User: The target is a thioredoxin family protein from Sutterella seckii: MRSRGRSTTRRSRRFPLRSVRQDPARSGGIPEKIMSDSPAILALTRRIASGAPVFLFFSGSWCDACRAMKPLFLEAARTHAGEAEFAVADIEEASYLAADCGVSSLPAIVFFRDGDDMDMLAGRFSRGELEAFISRMLP

The starting design is a 68-residue minibinder: PPNTVTVPIELFDRYLEERNGAVPLPMRPKYDRENGTAGVTFHFFVRSEEERDRYMREFLAEIERIAA

The predicted pose of the binder on its target:
């Protein structure tokens, strides 16, 4: 029987201070437009830094799996309203936040609490897998 | 363009299937269904041309393996 680790063993990690990127390597990176996350994502980042519990779904418009999984995430957001903030982020608007919390593929759901990224659910998921993930993260 | 690789849709779909449908973040795919191809651009989270070229080589190696 094959065993696949999901992100359930992920270490807790203090979320980087503020929305300011401390990445001097940008000066040595690909010369492209200087990007910051969108104002909405920066505001969300501040709420995360303040310790608010947040499930964040990273998506891209070109991503078929993202489109297929987003309705399940939004349904869970309604079911769990009041237990945590559920937000959707376009990866092109949230690339720095995604990098800071170790997102390497789309779709991905990251849970934050107390300023830390606690765990991640990546790729396609069933309704049951999403509910199990949420149940593990919420008290 | 030097940051884009074009591959058959069938091979790209199999590439994604092996990854549970997950699209690696450096990639931005664009499908051309009339020509049966996916143009895969590598520019997200890429910090240097060397890093971009590494991602592209790794991707092409996987596509070649799948096609074999």
């Amino acid at each position: 029987m094959r065993s696949r680790g999901r992100s359930t063993t992920r270490r807790s990690r203090r979320f980087p201070l503020r929305s300011v990127r401390q990445d001097p390597a940008r000066s040595g990176g690909i010369p492209e437009k200087i990007m910051s996350d969108s104002p909405a994502i920066l505001a969300l980042t501040r709420r995360i830094a303040s310790g608010a519990p947040v499930f964040l779904f990273f998506s891209g418009s070109w991503c078929d799996a993202c489109r297929a999984m987003k309705p399940l995430f939004l349904e869970a957001a309604r079911t769990h309203a009041g237990e945590a903030e559920f937000a959707v982020a376009d990866i092109e608007e949230a690339s720095y936040l995604a990098a800071d919390c170790g997102v390497s593929s789309l779709p991905a759901i990251v849970f934050f609490r107390d300023g830390d990224d606690m765990d991640m659910l990546a790729g396609r998921f069933s309704r049951g897998e999403l509910e199990a993930f949420i149940s593990r993260m919420l008290p | 363009p030097p940051n884009t690789v074009t591959v058959p849709i069938e091979l790209f779909d199999r590439y994604l299937e092996e990854r549970n449908g997950a699209v690696p973040l450096p990639m931005r795919p664009k499908y051309d269904r009339e020509n049966g191809t996916a143009g895969v651009t590598f520019h997200f989270f890429v910090r240097s041309e060397e890093e971009r070229d590494r991602y592209m080589r790794e991707f092409l190696a996987e596509i070649e393996r799948i096609a074999a």

Where does it sit?

Reply: All structures and binding effects here are computed, not measured. A binder loop runs along the target, with N20, V23 and L25 making backbone hydrogen bonds to target R124, L106 and S104, respectively. L25 also nestles among target I91 and V103 through L106. On the following binder strand, R28 and P29 rest against target W62, and R28 forms a salt bridge with target E92. Binder F45 touches target S95 and A99.

User: Take the start as the incumbent, the best design so far. Do the binder changes L25→F and R47→A raise, lower or preserve binding?

Reply: They lower predicted binding sharply, leaving no reliable pose. R47 only grazes the target, while L25 is closely surrounded, so I suspect the ring is too bulky, though neither change is tested alone.

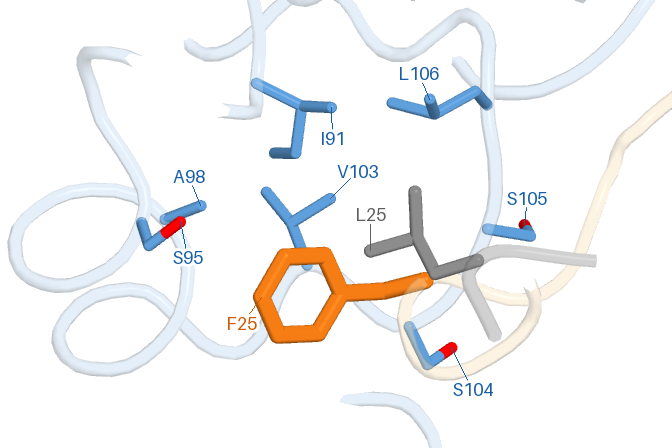
L25→F near target I91 and V103 through L106, with the old side chain gray, the new one orange and target residues blue. Each close-up shows one of several predicted models, with close polar atoms joined by dashes; the text goes by what most predictions agree on, which may be fewer bonds.

User: Is the mutant with V23→L and L25→P worse than the incumbent?

Reply: Yes, it is predicted to be far worse and cannot be placed with confidence. Proline lacks a backbone NH and offers less greasy surface than leucine, so it may undermine both the pairing with target S104 and the packing around it.

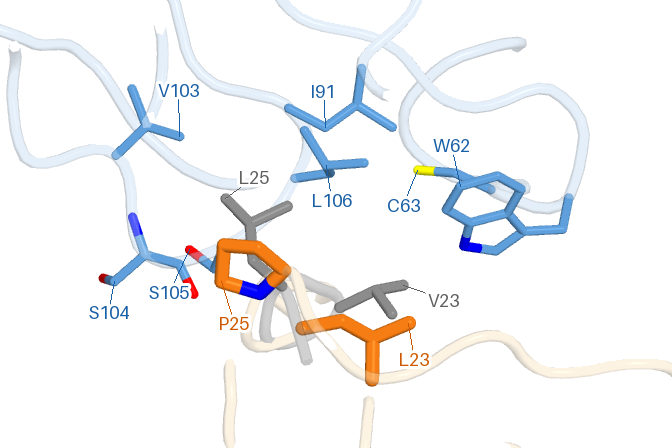
V23→L and L25→P overlaid on the incumbent's pose, near target C63, I91 and S104.

User: Which binds more tightly, the incumbent or N20→P with V23→A?

Reply: The incumbent, by a wide predicted margin. The mutant has no dependable pose. Both loop positions normally pair with the target's backbone, and proline could disrupt the bonds to target R124.

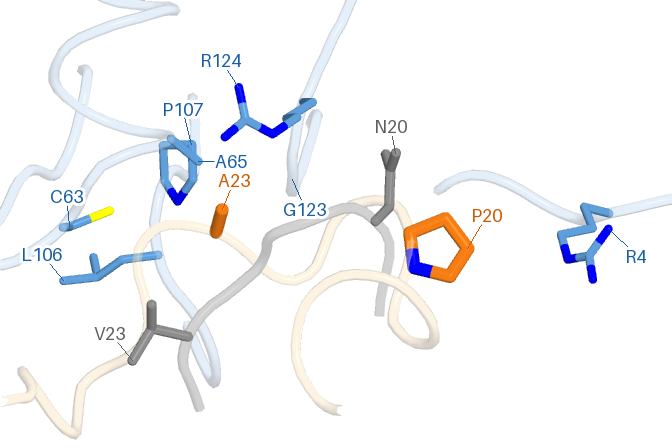
N20→P and V23→A overlaid on the incumbent's pose, near target L106 and R124.

User: What do D13→N and V23→L do to binding?

Reply: They raise it in the prediction, and this mutant becomes the incumbent. The pose shifts, and L23 keeps the backbone bond to target L106 while reaching target C63. Position 13, in the first helix, makes no lasting contact either way. Leucine's longer reach is a plausible, unproven cause, which also points to proline as the earlier problem in V23→L with L25→P.

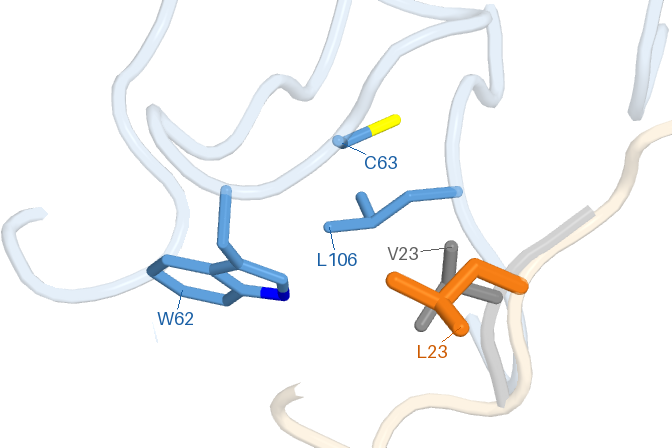
V23→L beside target W62, C63 and L106.

User: Is L25→F with P29→G worse than this incumbent?

Reply: Yes, much worse by prediction, with no trustworthy pose. Glycine removes the ring that lies against target W62. Phenylalanine at 25 has also now fared badly with different partners, which strengthens the suspicion of crowding.

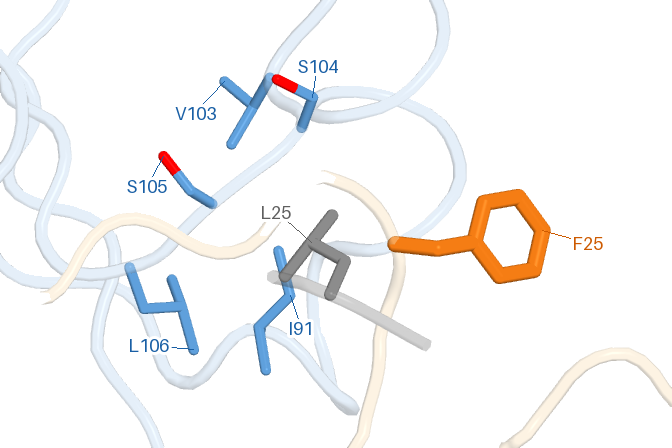
L25→F overlaid on the incumbent's pose, among target I91 and V103 through L106.

User: How does P24→L with R28→Y compare?

Reply: The incumbent is expected to bind far more tightly, and the mutant's placement is uncertain. Tyrosine cannot replace arginine's salt bridge to target E92. P24 only brushes target S104 and S105, but its rigidity may shape the loop.

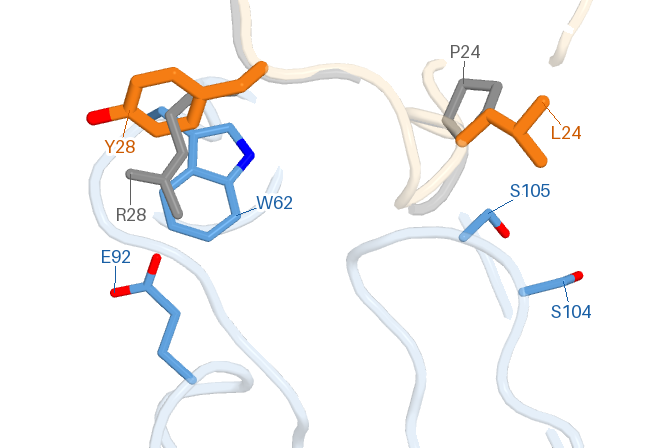
P24→L and R28→Y overlaid on the incumbent's pose, near target W62, E92, S104 and S105.

User: Which way do L23→T and F44→Q move binding?

Reply: Down, in the prediction. In a shifted pose, T23 retains the backbone bond to target L106 but loses target C63. Loop residue 44, previously without a steady contact, now hydrogen-bonds to target E92, apparently too little to compensate.

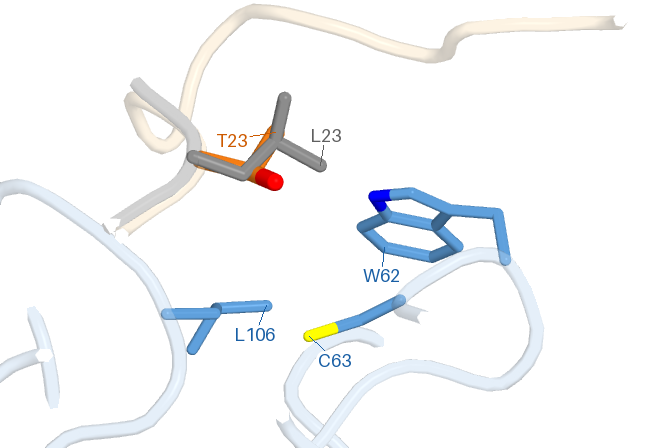
L23→T beside target W62, C63 and L106.

User: Is N20→E with L23→F worse than the incumbent?

Reply: Yes, predicted binding falls steeply, and no convincing pose emerges. Glutamate cannot donate a side-chain hydrogen bond to the backbone of target R124 as asparagine can, and phenylalanine may be too large beside target C63.

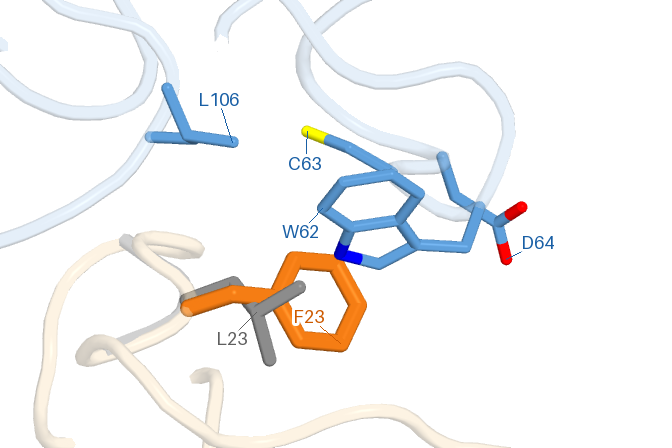
L23→F overlaid on the incumbent's pose, near target W62, C63, D64 and L106.

User: Which is tighter, the incumbent or N20→Q with A22→L?

Reply: The incumbent is strongly favored computationally, and the mutant lacks a reliable pose. Glutamine keeps the amide but may overshoot target R124. A22 skims target S105, L106 and G123, where leucine might not fit.

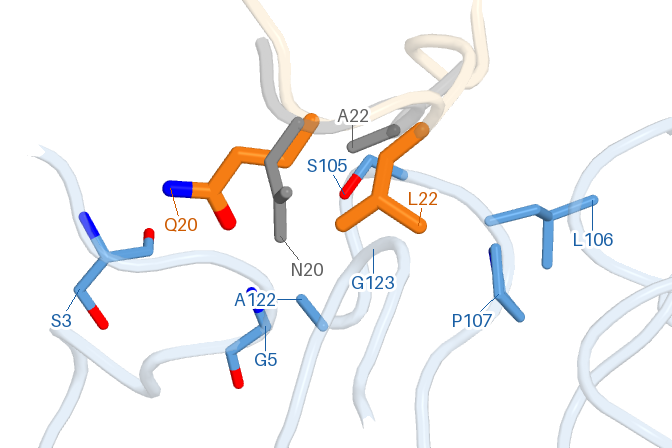
N20→Q and A22→L overlaid on the incumbent's pose, near target S105, L106 and G123.

User: Do Y31→K and H43→N raise, lower or preserve binding?

Reply: They raise predicted binding, and both carry forward in the new incumbent. On the binder strand, Y31 hardly reaches target D64, whereas lysine forms a salt bridge with it. That pairing is the likelier explanation, since loop position 43 has no steady contact before or after.

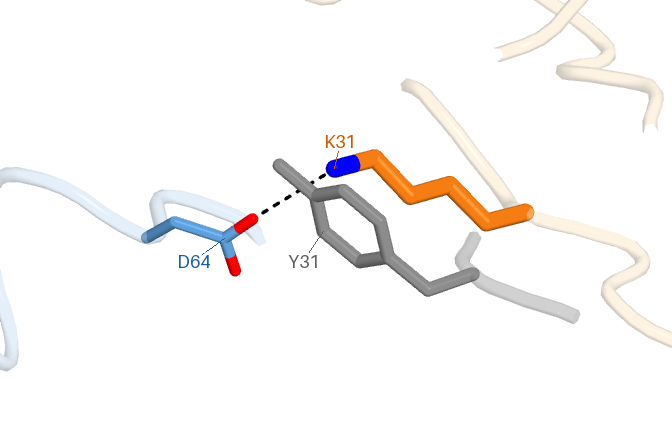
Y31→K beside target D64.

User: Is the mutant with N20→D and F45→L worse?

Reply: Yes, it is modelled as weaker. D20 keeps the backbone pairing with target R124 but loses the additional bond to that backbone, consistent with aspartate having no side-chain donor. L45 still touches target S95, and the pose shifts, bringing binder F44 against target W62.

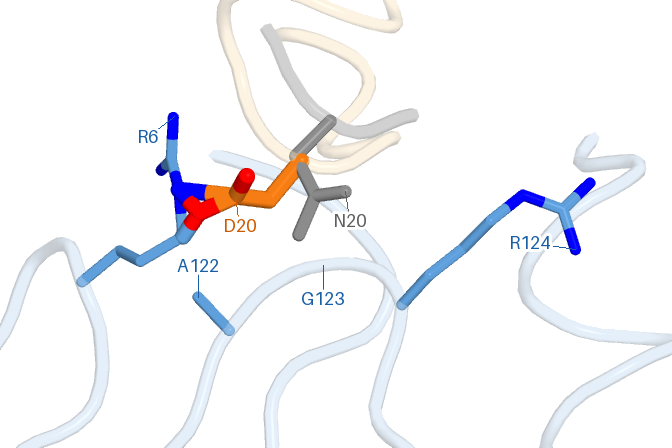
N20→D near target R6, A122, G123 and R124.

User: Compare P26→H plus A61→E with the incumbent. Which binds more tightly?

Reply: The mutant, by a large predicted margin, so it takes over. Neither loop position 26 nor helix position 61 holds a target contact, before or after. As the pose shifts, binder F45 gains target I91, F44 leaves target I91 and E92, and M27 loses a backbone hydrogen bond to target W62. Removing proline may let the loop settle differently, but the contacts do not explain the gain.

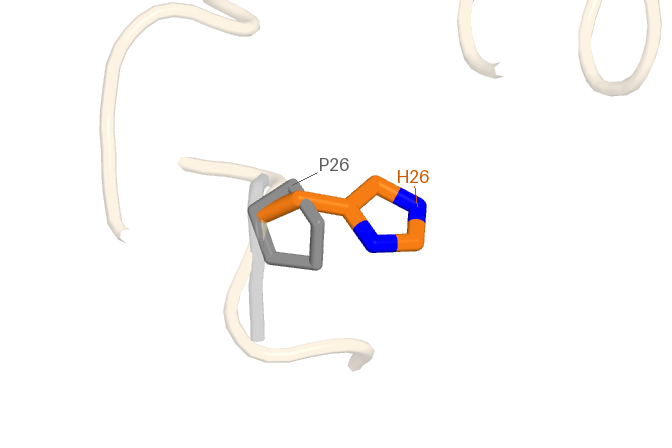
P26→H with the old binder overlaid on the new pose, and no target residue close enough to draw.

User: What happens to binding with S48→A and E49→M?

Reply: It is predicted to drop sharply, with a different pose. S48 has no steady contact, and E49 merely loses a glancing touch on target G29 and I30, so contacts say little. Serine and glutamate may stabilize the start of the binder's second helix.

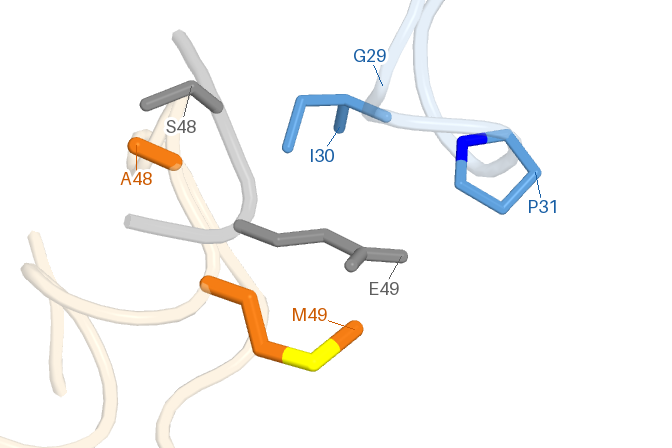
S48→A and E49→M near target G29, I30 and P31.

User: Is N3→D with R33→D worse than the incumbent?

Reply: No, their predictions are comparable, and the incumbent stays. The pose shifts and position 3 loses faint contact with target D23, R26 and G28. Position 33 has no stable contact either way. These loop sites seem tolerant.

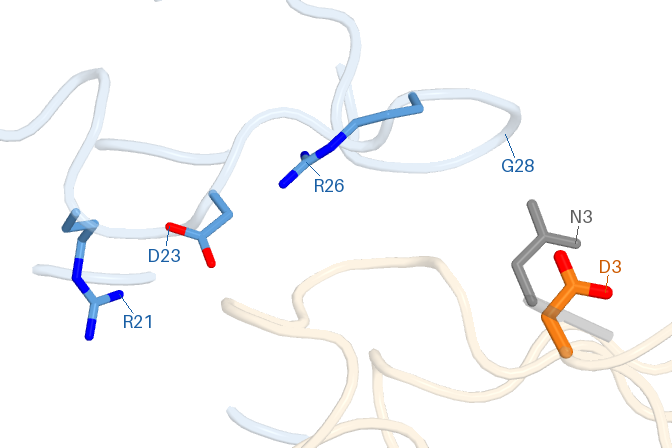
N3→D near target R21, D23, R26 and G28.

User: And how does I9→T with E64→D compare?

Reply: The incumbent should bind far more tightly, as computed, and the mutant cannot be confidently placed. Neither binder position holds a target contact in the incumbent. Both are helical, and threonine and aspartate are poor helix formers, so the fold may suffer.

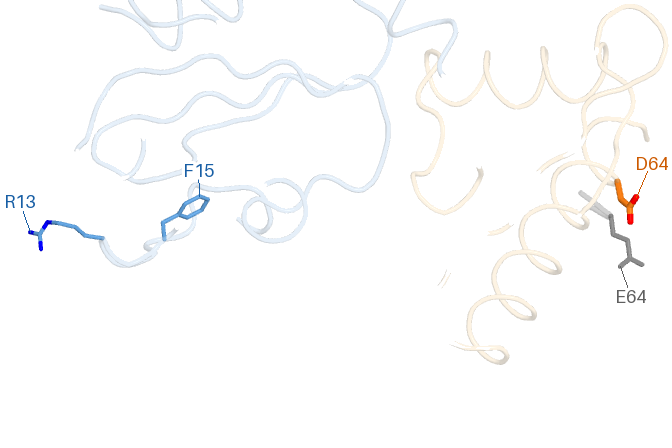
Binder E64→D near target R13 and F15.

User: Do F44→G and F45→Y raise, lower or preserve binding?

Reply: They lower it in the prediction. In a shifted pose, Y45 keeps the packing on target I91 and S95 and adds a hydrogen bond to S95. Position 44 has no steady contact either way. Glycine may loosen the loop, or the hydroxyl may not repay the cost of shedding water.

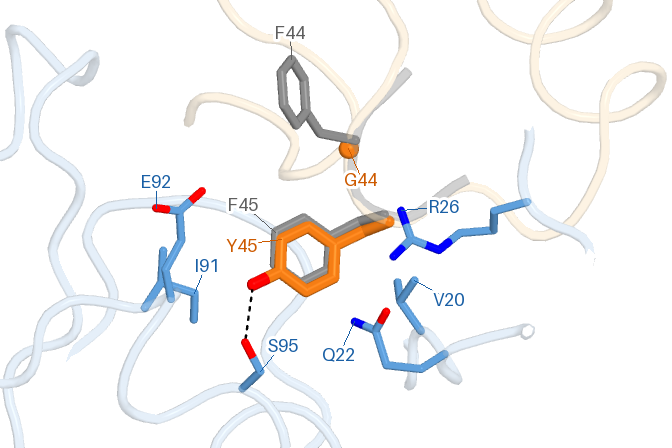
F44→G and F45→Y near target I91, E92 and S95, with the old binder overlaid on the new pose.

User: Is R28→E with F45→P worse?

Reply: Yes, far worse in the prediction, and it sits differently. E28 still lies against target W62, but a like charge replaces the salt bridge beside target E92. P45 loses target I91 and S95. Repulsion and lost packing could both contribute.

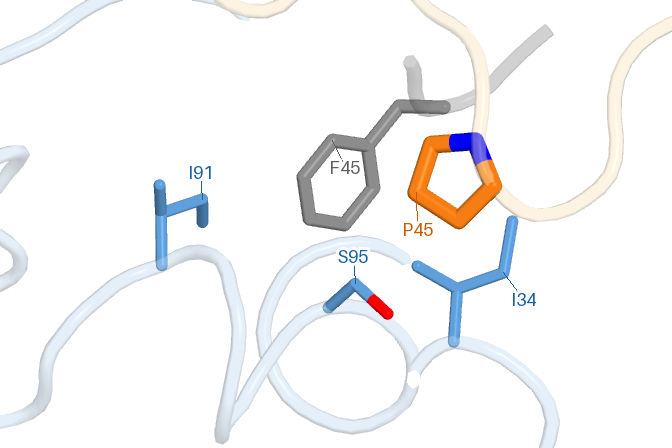
F45→P near target I34, I91 and S95.

User: Which binds more tightly, the incumbent or P1→K with R14→H?

Reply: The incumbent is predicted to. Position 1, previously free, gains a backbone bond with target A25, and binder F44 meets target W62. Helix position 14 makes no steady contact either way. The contacts leave this decline unexplained.

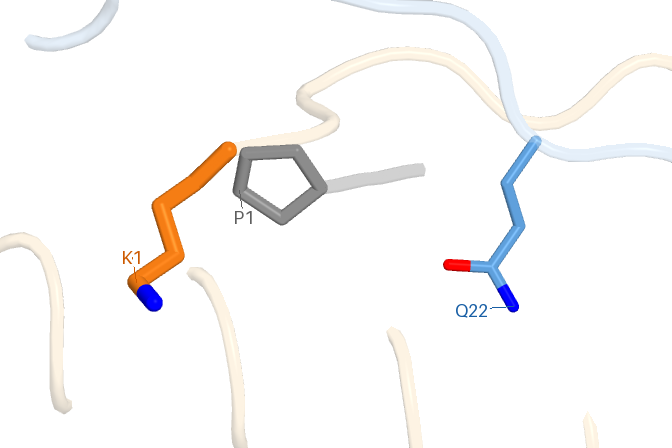
P1→K near target Q22.

User: Which design is best overall, and what does this target want?

Reply: The best carries D13→N, V23→L, P26→H, Y31→K, H43→N and A61→E: PPNTVTVPIELFNRYLEERNGALPLHMRPKKDRENGTAGVTFNFFVRSEEERDRYMREFLEEIERIAA

It is predicted to bind far better than the start, with a confidently modelled interface that also places binder P2 against target Q22 and a salt bridge between binder E10 and target R10.

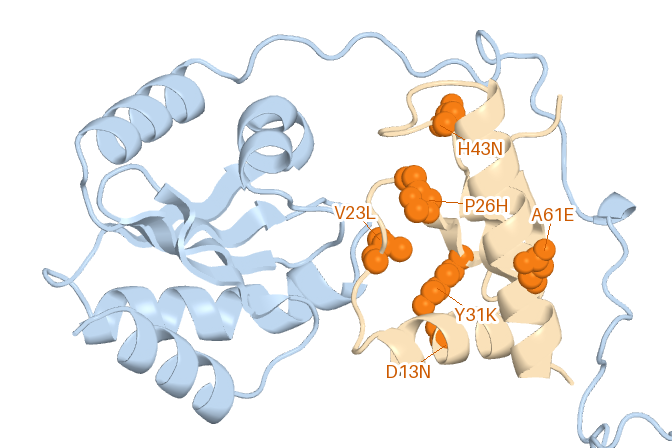
The final complex, with the target pale blue, the binder pale orange and side chains differing from the start as orange spheres.

The predictions favor a binder loop paired with the target's backbone: asparagine at 20 for target R124, leucine at 23 against target C63, and leucine at 25 among target I91 and V103 through L106. They favor positive side chains at 28 and 31 facing target E92 and D64, proline at 29 on target W62, and phenylalanine at 45 on target I91 and S95.

Because changes come in pairs, individual blame is inferred, but the predictions argue against aromatics at 23 or 25, proline at 20, 25 or 45, and acids at 20 or 28. They also suggest preserving the binder's helices, and show that an extra hydrogen bond need not improve a design.